Mutating a minibinder against a Pedobacter RidA family protein

The target is a RidA family protein from Pedobacter.

Target sequence: MKKISITAIAILFSIASYAQNLNDKPFSAFREAGGLIFLSGQVGVPAPSFDQEVNQVFEKINTILISAGSSMDKIITVTVYLKDFGQYAKFNTLYKNYFKPPFPSRTCIGIAHLPQKASVEITVTARK

Starting binder sequence: MEQIMDVGDIRMRVIYSENNIILKLIDKKSGKTYSTVITSLDEAMRKYIEFLEKLEEMEEADQ

A model of the two together, with the target as the first chain:
């Protein structure tokens, strides 16, 4: 007899329900055009450290790029939104670890607020 | 928000974001990992089965 826990059933139901709700959202995880992949901005959530929050964002970006047939090394431009621009120097130190030269072009700006109480939001455009 | 469960030797992590769902699968025995975006439960189940098949192929190659 196949054993299925109540927890497993709840997770499966959550996936089905959330996936249906995503179809009603006015934005996509990414779009493709002209050999390029354009990602929606990815946010982190408050974490024990700023470093962990930045890593959450880049892990999401990496996963989305892979699923779209791309990779981190195919990123050509990056836009960074920082809630606390006093973190700019620390962000740059962390940022370089996710790329190899030549680095993508980049814009980095300070902003007042991000969704989900995030401290950082990042979007990228990558070659396919 | 994220959900974590272990199914046998596989750890499944589901990460819910505003514009995506990410499924992460970790084989606790080998440490092999797989991450992907999913758009449906059916896709999640297919990716889980594909991961198991890939692990099984690696075990056969070692014999």

Every structure and binding outcome described here comes from computational prediction, not from measurement.

The first variant, I21Q/V37A in the binder, is predicted to be very harmful. In the starting design, I21 on the third strand rests against target Y18, A19 and L22, while V37 on the fourth meets target T63, I64 and S67. The variant has no reliable bound pose. A polar amide on a hydrophobic patch and a shortened side chain are both plausible causes, and this pair cannot separate them. The starting design remains the working design.

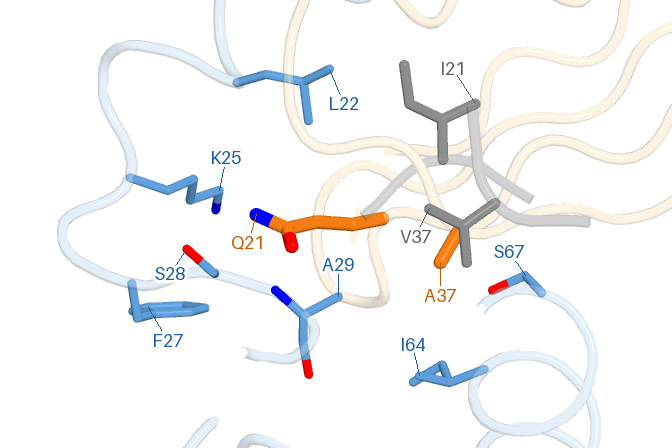
I21Q/V37A near target L22, F27, I64 and S67, with old side chains gray, new ones orange and target residues blue. Only one of the repeated predictions is pictured each time, with dashes for its possible hydrogen bonds; the description keeps to bonds found in a majority of the models.

M5L, on the first strand, is predicted to be helpful. Leucine touches the same target residues as methionine, A8 and I11, so the contacts do not explain the gain. Its less flexible side chain may cost less to hold in place. M5L enters the working design.

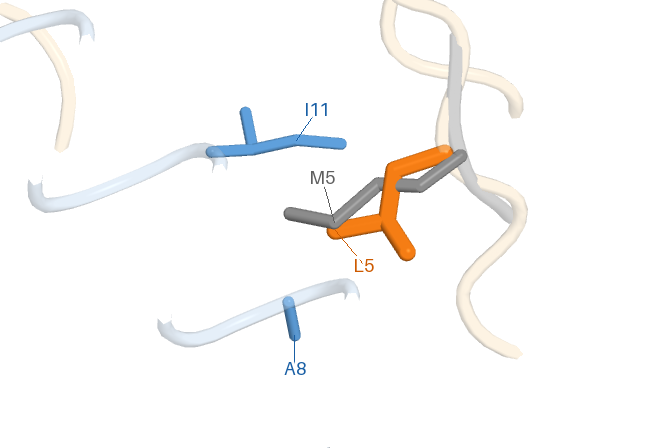
M5L beside target A8 and I11.

Q3E/Y48F scores level with the working design. On the first strand, Q3 lies against target I11 and hydrogen bonds to target S14, whereas glutamate only grazes them. In the binder's helix, F48 reaches target I11, L12 and I15, where tyrosine had no steady contact. Binder L5 meanwhile loses its packing, so gains and losses may cancel. Neither mutation is kept.

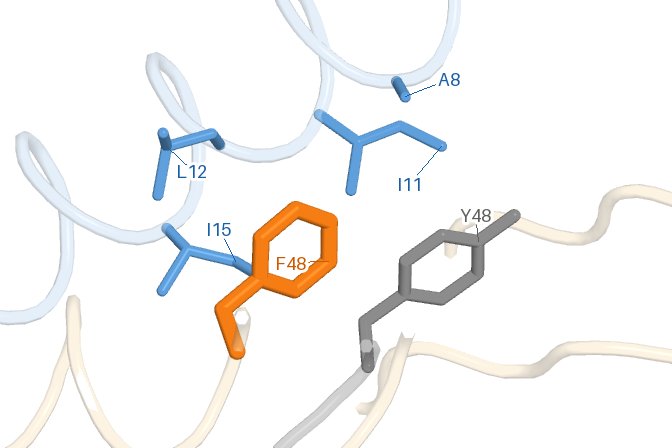
Y48F with target A8, I11, L12 and I15, the old binder overlaid on the new pose.

N20M/V37A/S40N scores above the working design. On the third strand, N20 gives up a hydrogen bond to target Q42, and methionine instead lies against target K60 and I64. A37 loses most of valine's packing, and loop residue N40, like serine, only brushes the target. New hydrophobic contact from M20 is a plausible source of the gain, though it is not isolated. Since V37A is tolerated here, I21Q becomes the likelier culprit in the first variant. All three mutations are carried forward.

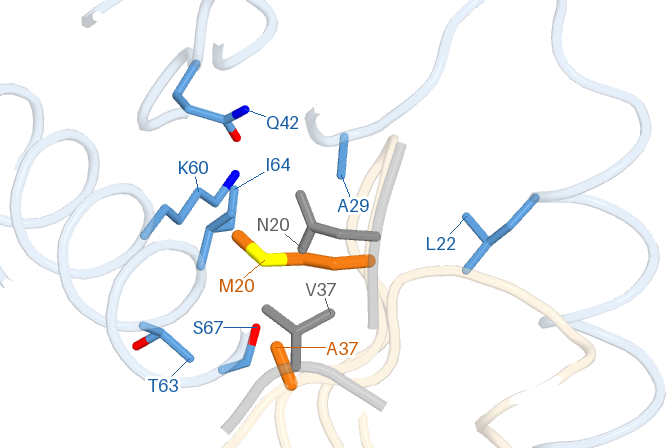
N20M/V37A among target Q42, K60, T63, I64 and S67.

M12Q/N40V/L52N is predicted to be harmful. M12 on the second strand covers target I11, and L52 in the helix meets target M1; their polar replacements scarcely reach the target. Position 40 is marginal with either side chain. The loss of hydrophobic packing probably matters, but the blame cannot be assigned, and the variant is dropped.

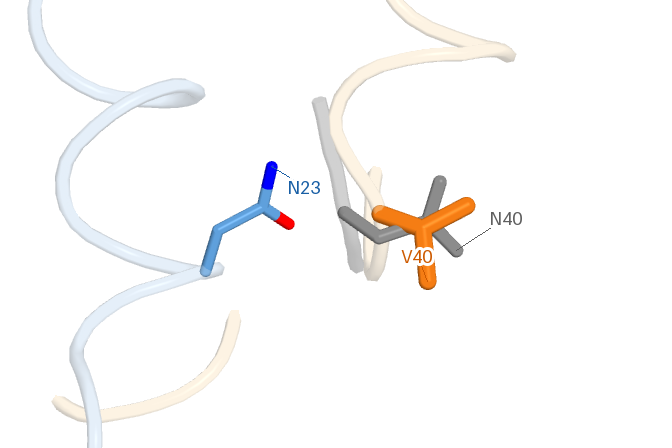
N40V near target N23.

Q3W/I22L is predicted to be harmless but brings no gain. Tryptophan keeps a hydrogen bond to target S14 and spreads over target A10 and I11. On the third strand, L22 settles against target T63, which isoleucine hardly reached, while binder L52 loses target M1. More contact does not automatically make a better design, and the working design stands.

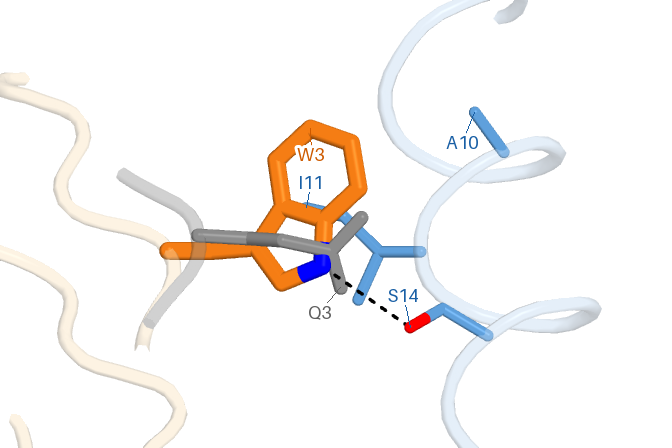
Q3W against target A10, I11 and S14.

Y16V/N19V/I49D scores far below the working design. Y16 on the second strand normally covers target S14, I15 and Y18, loop residue N19 sits against target F27 and A29, and I49 in the helix only skims target M1. No dependable pose remains to inspect. Losing the broad aromatic ring is one candidate cause, but the altered loop or the new charge in the helix could also contribute. The variant is discarded.

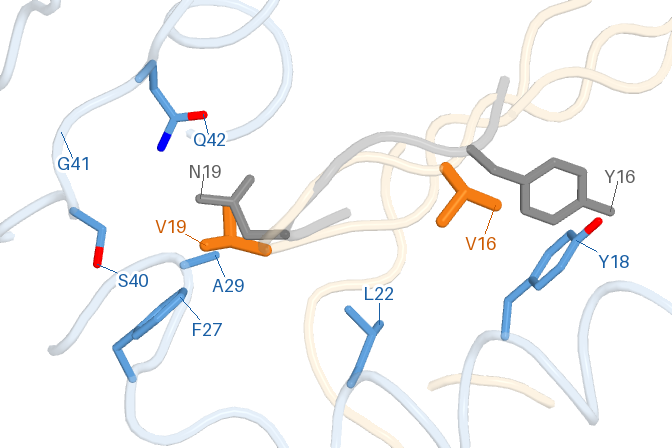
Y16V and N19V near target Y18, F27, A29 and Q42.

With K24N, the prediction is essentially unchanged. The third-strand lysine forms a salt bridge with target E59, while asparagine makes no lasting contact. Elsewhere, binder K47 gains a hydrogen bond to target S67 and binder S17 loses one to target K60. The bridge appears dispensable, perhaps because charges at a surface are already well satisfied by water. K24 stays.

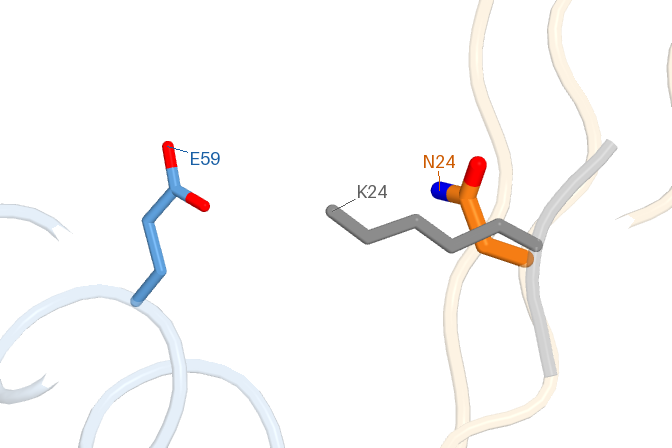
K24N and target E59.

Q3E alone is predicted to be harmless. The hydrogen bond to target S14 disappears, and glutamate makes only glancing contact with target I11 and S14. That bond evidently adds little in the model, and the mutation is not adopted.

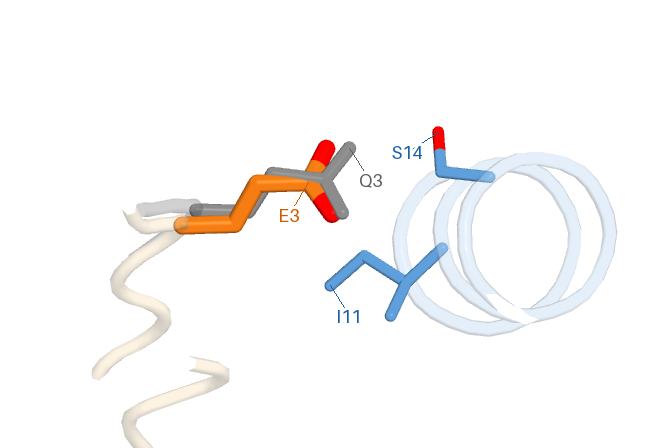
Q3E beside target I11 and S14.

L41F, at the start of the binder's helix, scores about the same as the working design. Leucine touches target A19 and makes a backbone hydrogen bond to target N23. Phenylalanine keeps both and extends to target A16 and Q20. There is room for a ring but no apparent reward, so leucine remains.

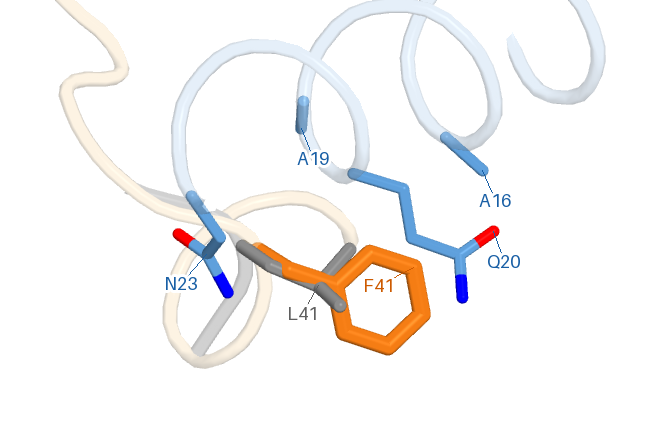
L41F with target A16, A19, Q20 and N23.

L41D/E60G is predicted to be harmful. D41 loses target A19 and N23 and, in a shifted pose, lies loosely near target S28, F30 and R31. Binder I21 also loses target A19. A carboxylate probably suits this nonpolar spot poorly. Binder position 60 has no steady target contact in either form, but glycine could destabilize the helix, so either mutation may contribute. Both are dropped.

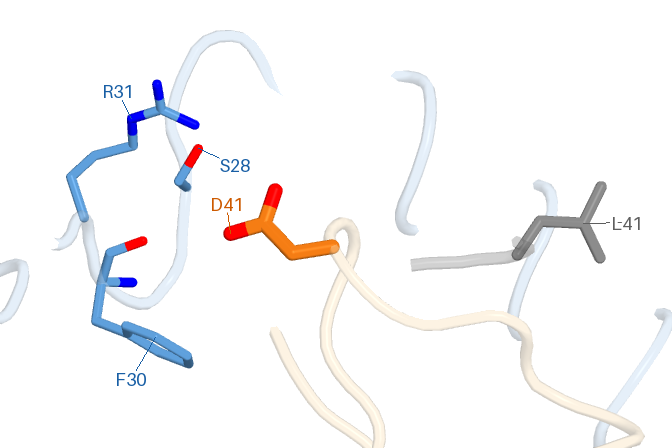
L41D near target S28, F30 and R31, the old binder overlaid on the new pose.

L41A scores on a par with the working design. Alanine touches target A19 and Q20 and preserves the bond to target N23, which uses the binder's backbone and needs no long side chain. Leucine's bulk thus seems unnecessary, but the mutation is not taken up here.

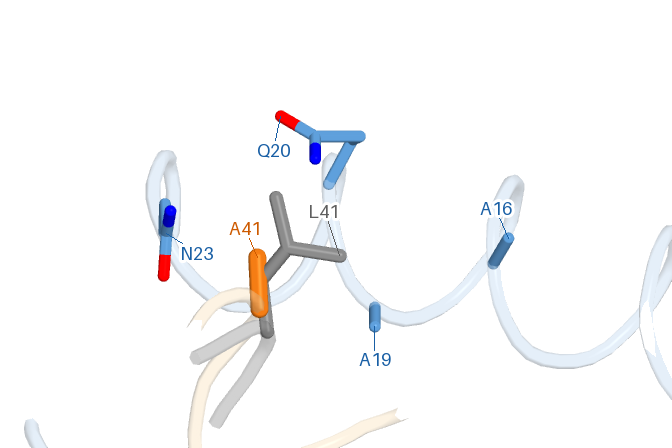
L41A with target A16, A19, Q20 and N23.

Q3N/I21L/L41M is predicted to be very harmful. N3 trades the hydrogen bond to target S14 for contact with target I11. L21 retains target I15, Y18 and L22 but loses A19. M41 touches target A19 and Q20 but lacks the bond to N23, and binder Y16 slips off target I15. Position 3 has been tolerant, so suspicion falls on the other two. Isoleucine's branching near the backbone favors strands and may fit this patch better than leucine, though that is not tested alone. Nothing is kept.

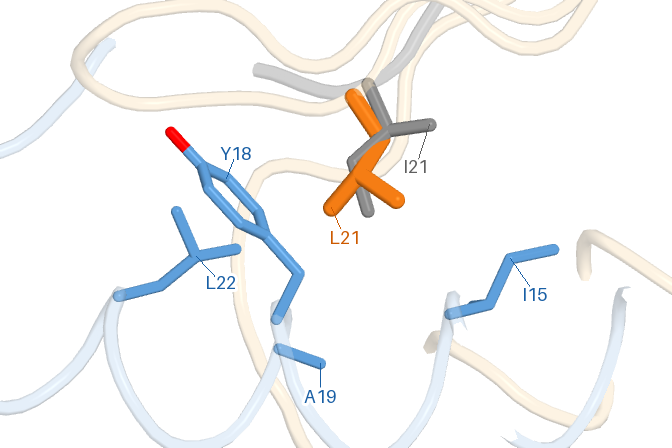
I21L among target I15, Y18, A19 and L22.

S17E/M45V is predicted to be helpful. On the second strand, position 17 keeps its backbone hydrogen bond to target Y18, while its hydrogen bond to target K60 becomes a salt bridge. In the helix, V45 has less contact with target L12 than methionine did, and binder N19 gains a bond to the backbone of target S28. Pairing an acid with the lysine is an appealing explanation, although valine's share is unknown. Both mutations join the working design.

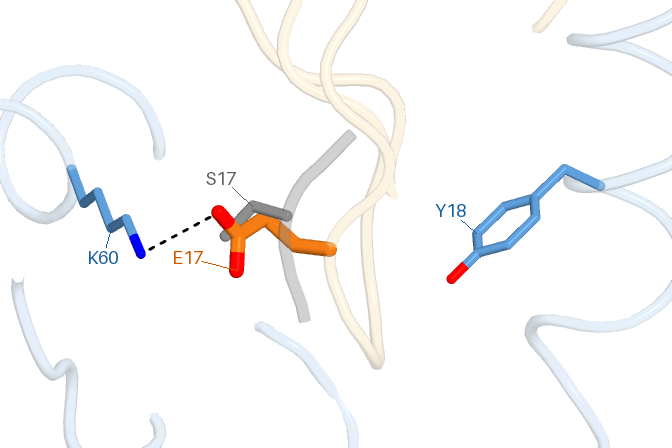
S17E with target Y18 and K60.

K24N/S35Y scores below the working design. N24 again gives up the salt bridge to target E59. On the fourth strand, S35 hydrogen bonds to target T63, whereas tyrosine only brushes target T63 and I66. Because K24N was harmless on an earlier background, S35Y is the likelier cause, perhaps because its ring replaces a short polar contact without packing well. The pair is rejected.

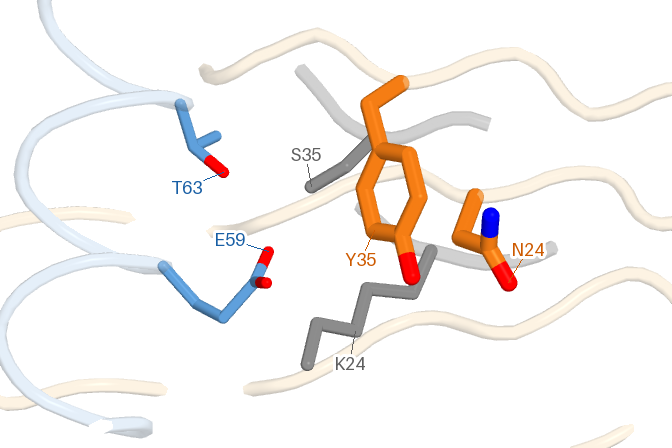
K24N/S35Y near target E59 and T63.

Y16I by itself is predicted to be very harmful. Tyrosine spans target S14, I15 and Y18, while isoleucine reaches only Y18. Hydrophobicity alone is apparently insufficient: the position seems to need the reach and flat face of the ring. This also makes Y16V a likely contributor to the earlier loss of the pose. Y16 stays.

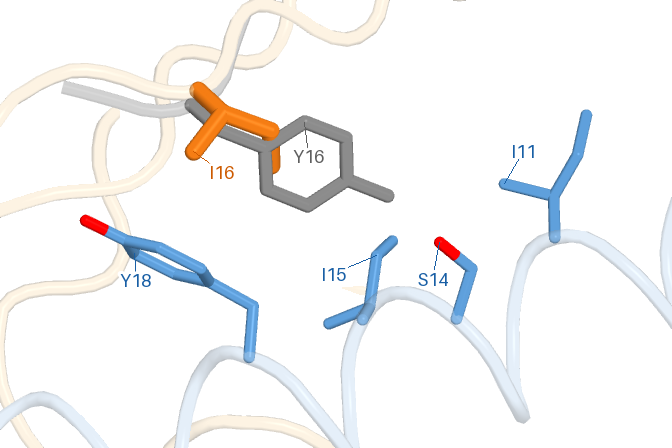
Y16I with target I11, S14, I15 and Y18.

N19Q/L41A scores above the working design. Glutamine, one methylene longer than asparagine, keeps contact with target F27 and A29 and exchanges the bond to the target S28 backbone for hydrogen bonds to the target G41 backbone and Q42. A41 stays against target A19 and Q20 and restores the backbone bond to N23, which leucine had by now lost. Since L41A alone was neutral earlier, glutamine's reach is the more likely source of the gain, although the background has changed. Both are carried forward.

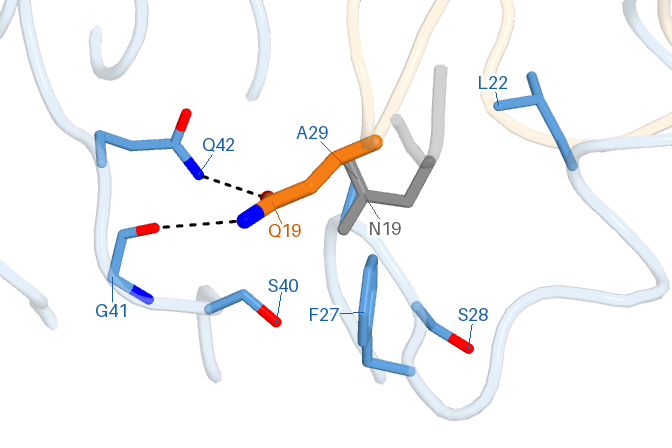
N19Q among target F27, S28, A29, G41 and Q42.

On this working design, Q3E is once more predicted to be harmless. Glutamate keeps glutamine's contact with target I11 and adds a hydrogen bond to target S14, while binder M12 loses target I11. The S14 bond has now come and gone without affecting the outcome, and Q3 is retained.

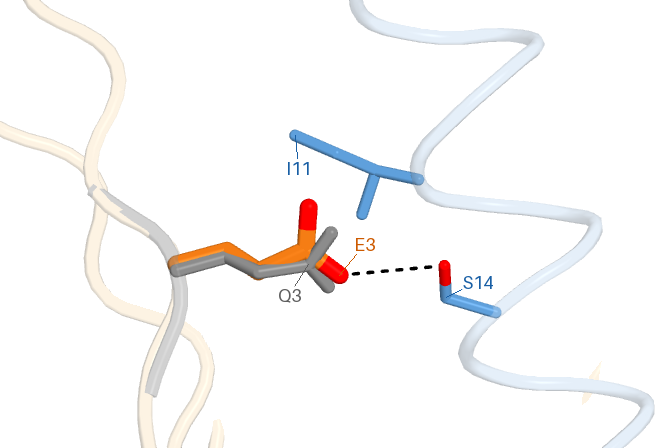
Q3E alongside target I11 and S14.

A41M is predicted to be harmful. Methionine keeps alanine's contacts with target A19, Q20 and N23, and the only loss is between binder V45 and target L12. The contacts explain little, and size alone is a poor explanation because phenylalanine was tolerated earlier. Methionine's flexibility may carry a cost, and it may also have contributed to the outcome of Q3N/I21L/L41M. A41 stays.

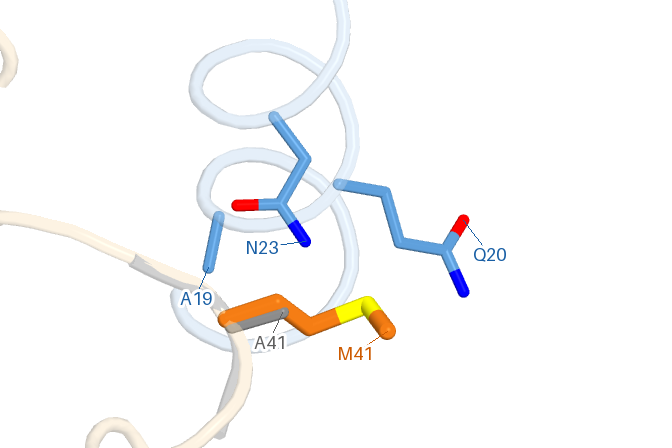
A41M with target A19, Q20 and N23.

The best design overall is the working design reached with N19Q/L41A. It carries M5L/S17E/N19Q/N20M/V37A/S40N/L41A/M45V, scores far above the starting design and has a confidently predicted interface.

Final binder sequence: MEQILDVGDIRMRVIYEEQMIILKLIDKKSGKTYSTAITNADEAVRKYIEFLEKLEEMEEADQ

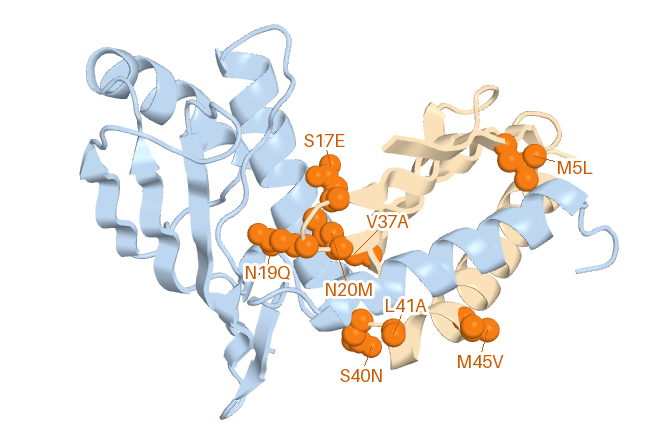
The final complex, with the target pale blue, the binder pale orange and side chains that differ from the start as orange spheres.

The predictions favor a binder that covers the target's helical stretch from A8 to A19 with well-fitted, largely hydrophobic side chains. The clearest preference is for tyrosine at binder position 16, across target S14, I15 and Y18. Leucine is favored over methionine at position 5, and isoleucine at 21 appears important, though it was only changed alongside other residues. Binder M12, V14, V45 and Y48 complete this surface. At position 41, alanine is enough beside target A19 and Q20.

Around that core, the favored design has glutamine at binder position 19 reaching target G41 and Q42, glutamate at 17 pairing with target K60, and methionine at 20 against target K60 and I64. Each arrived with other mutations, so its individual value is inferred. Binder position 3 and the salt bridge from binder K24 to target E59 appear to matter little.

The predictions argue most directly against isoleucine at binder position 16 and methionine at 41. With less certainty, they also disfavor valine at 16, glutamine or leucine at 21, aspartate at 41, tyrosine at 35, and polar replacements at 12 and 52 together. Extra bulk at positions 3 and 41 adds contact without a predicted benefit, so the fit of a side chain seems to count for more than how much of the target it touches.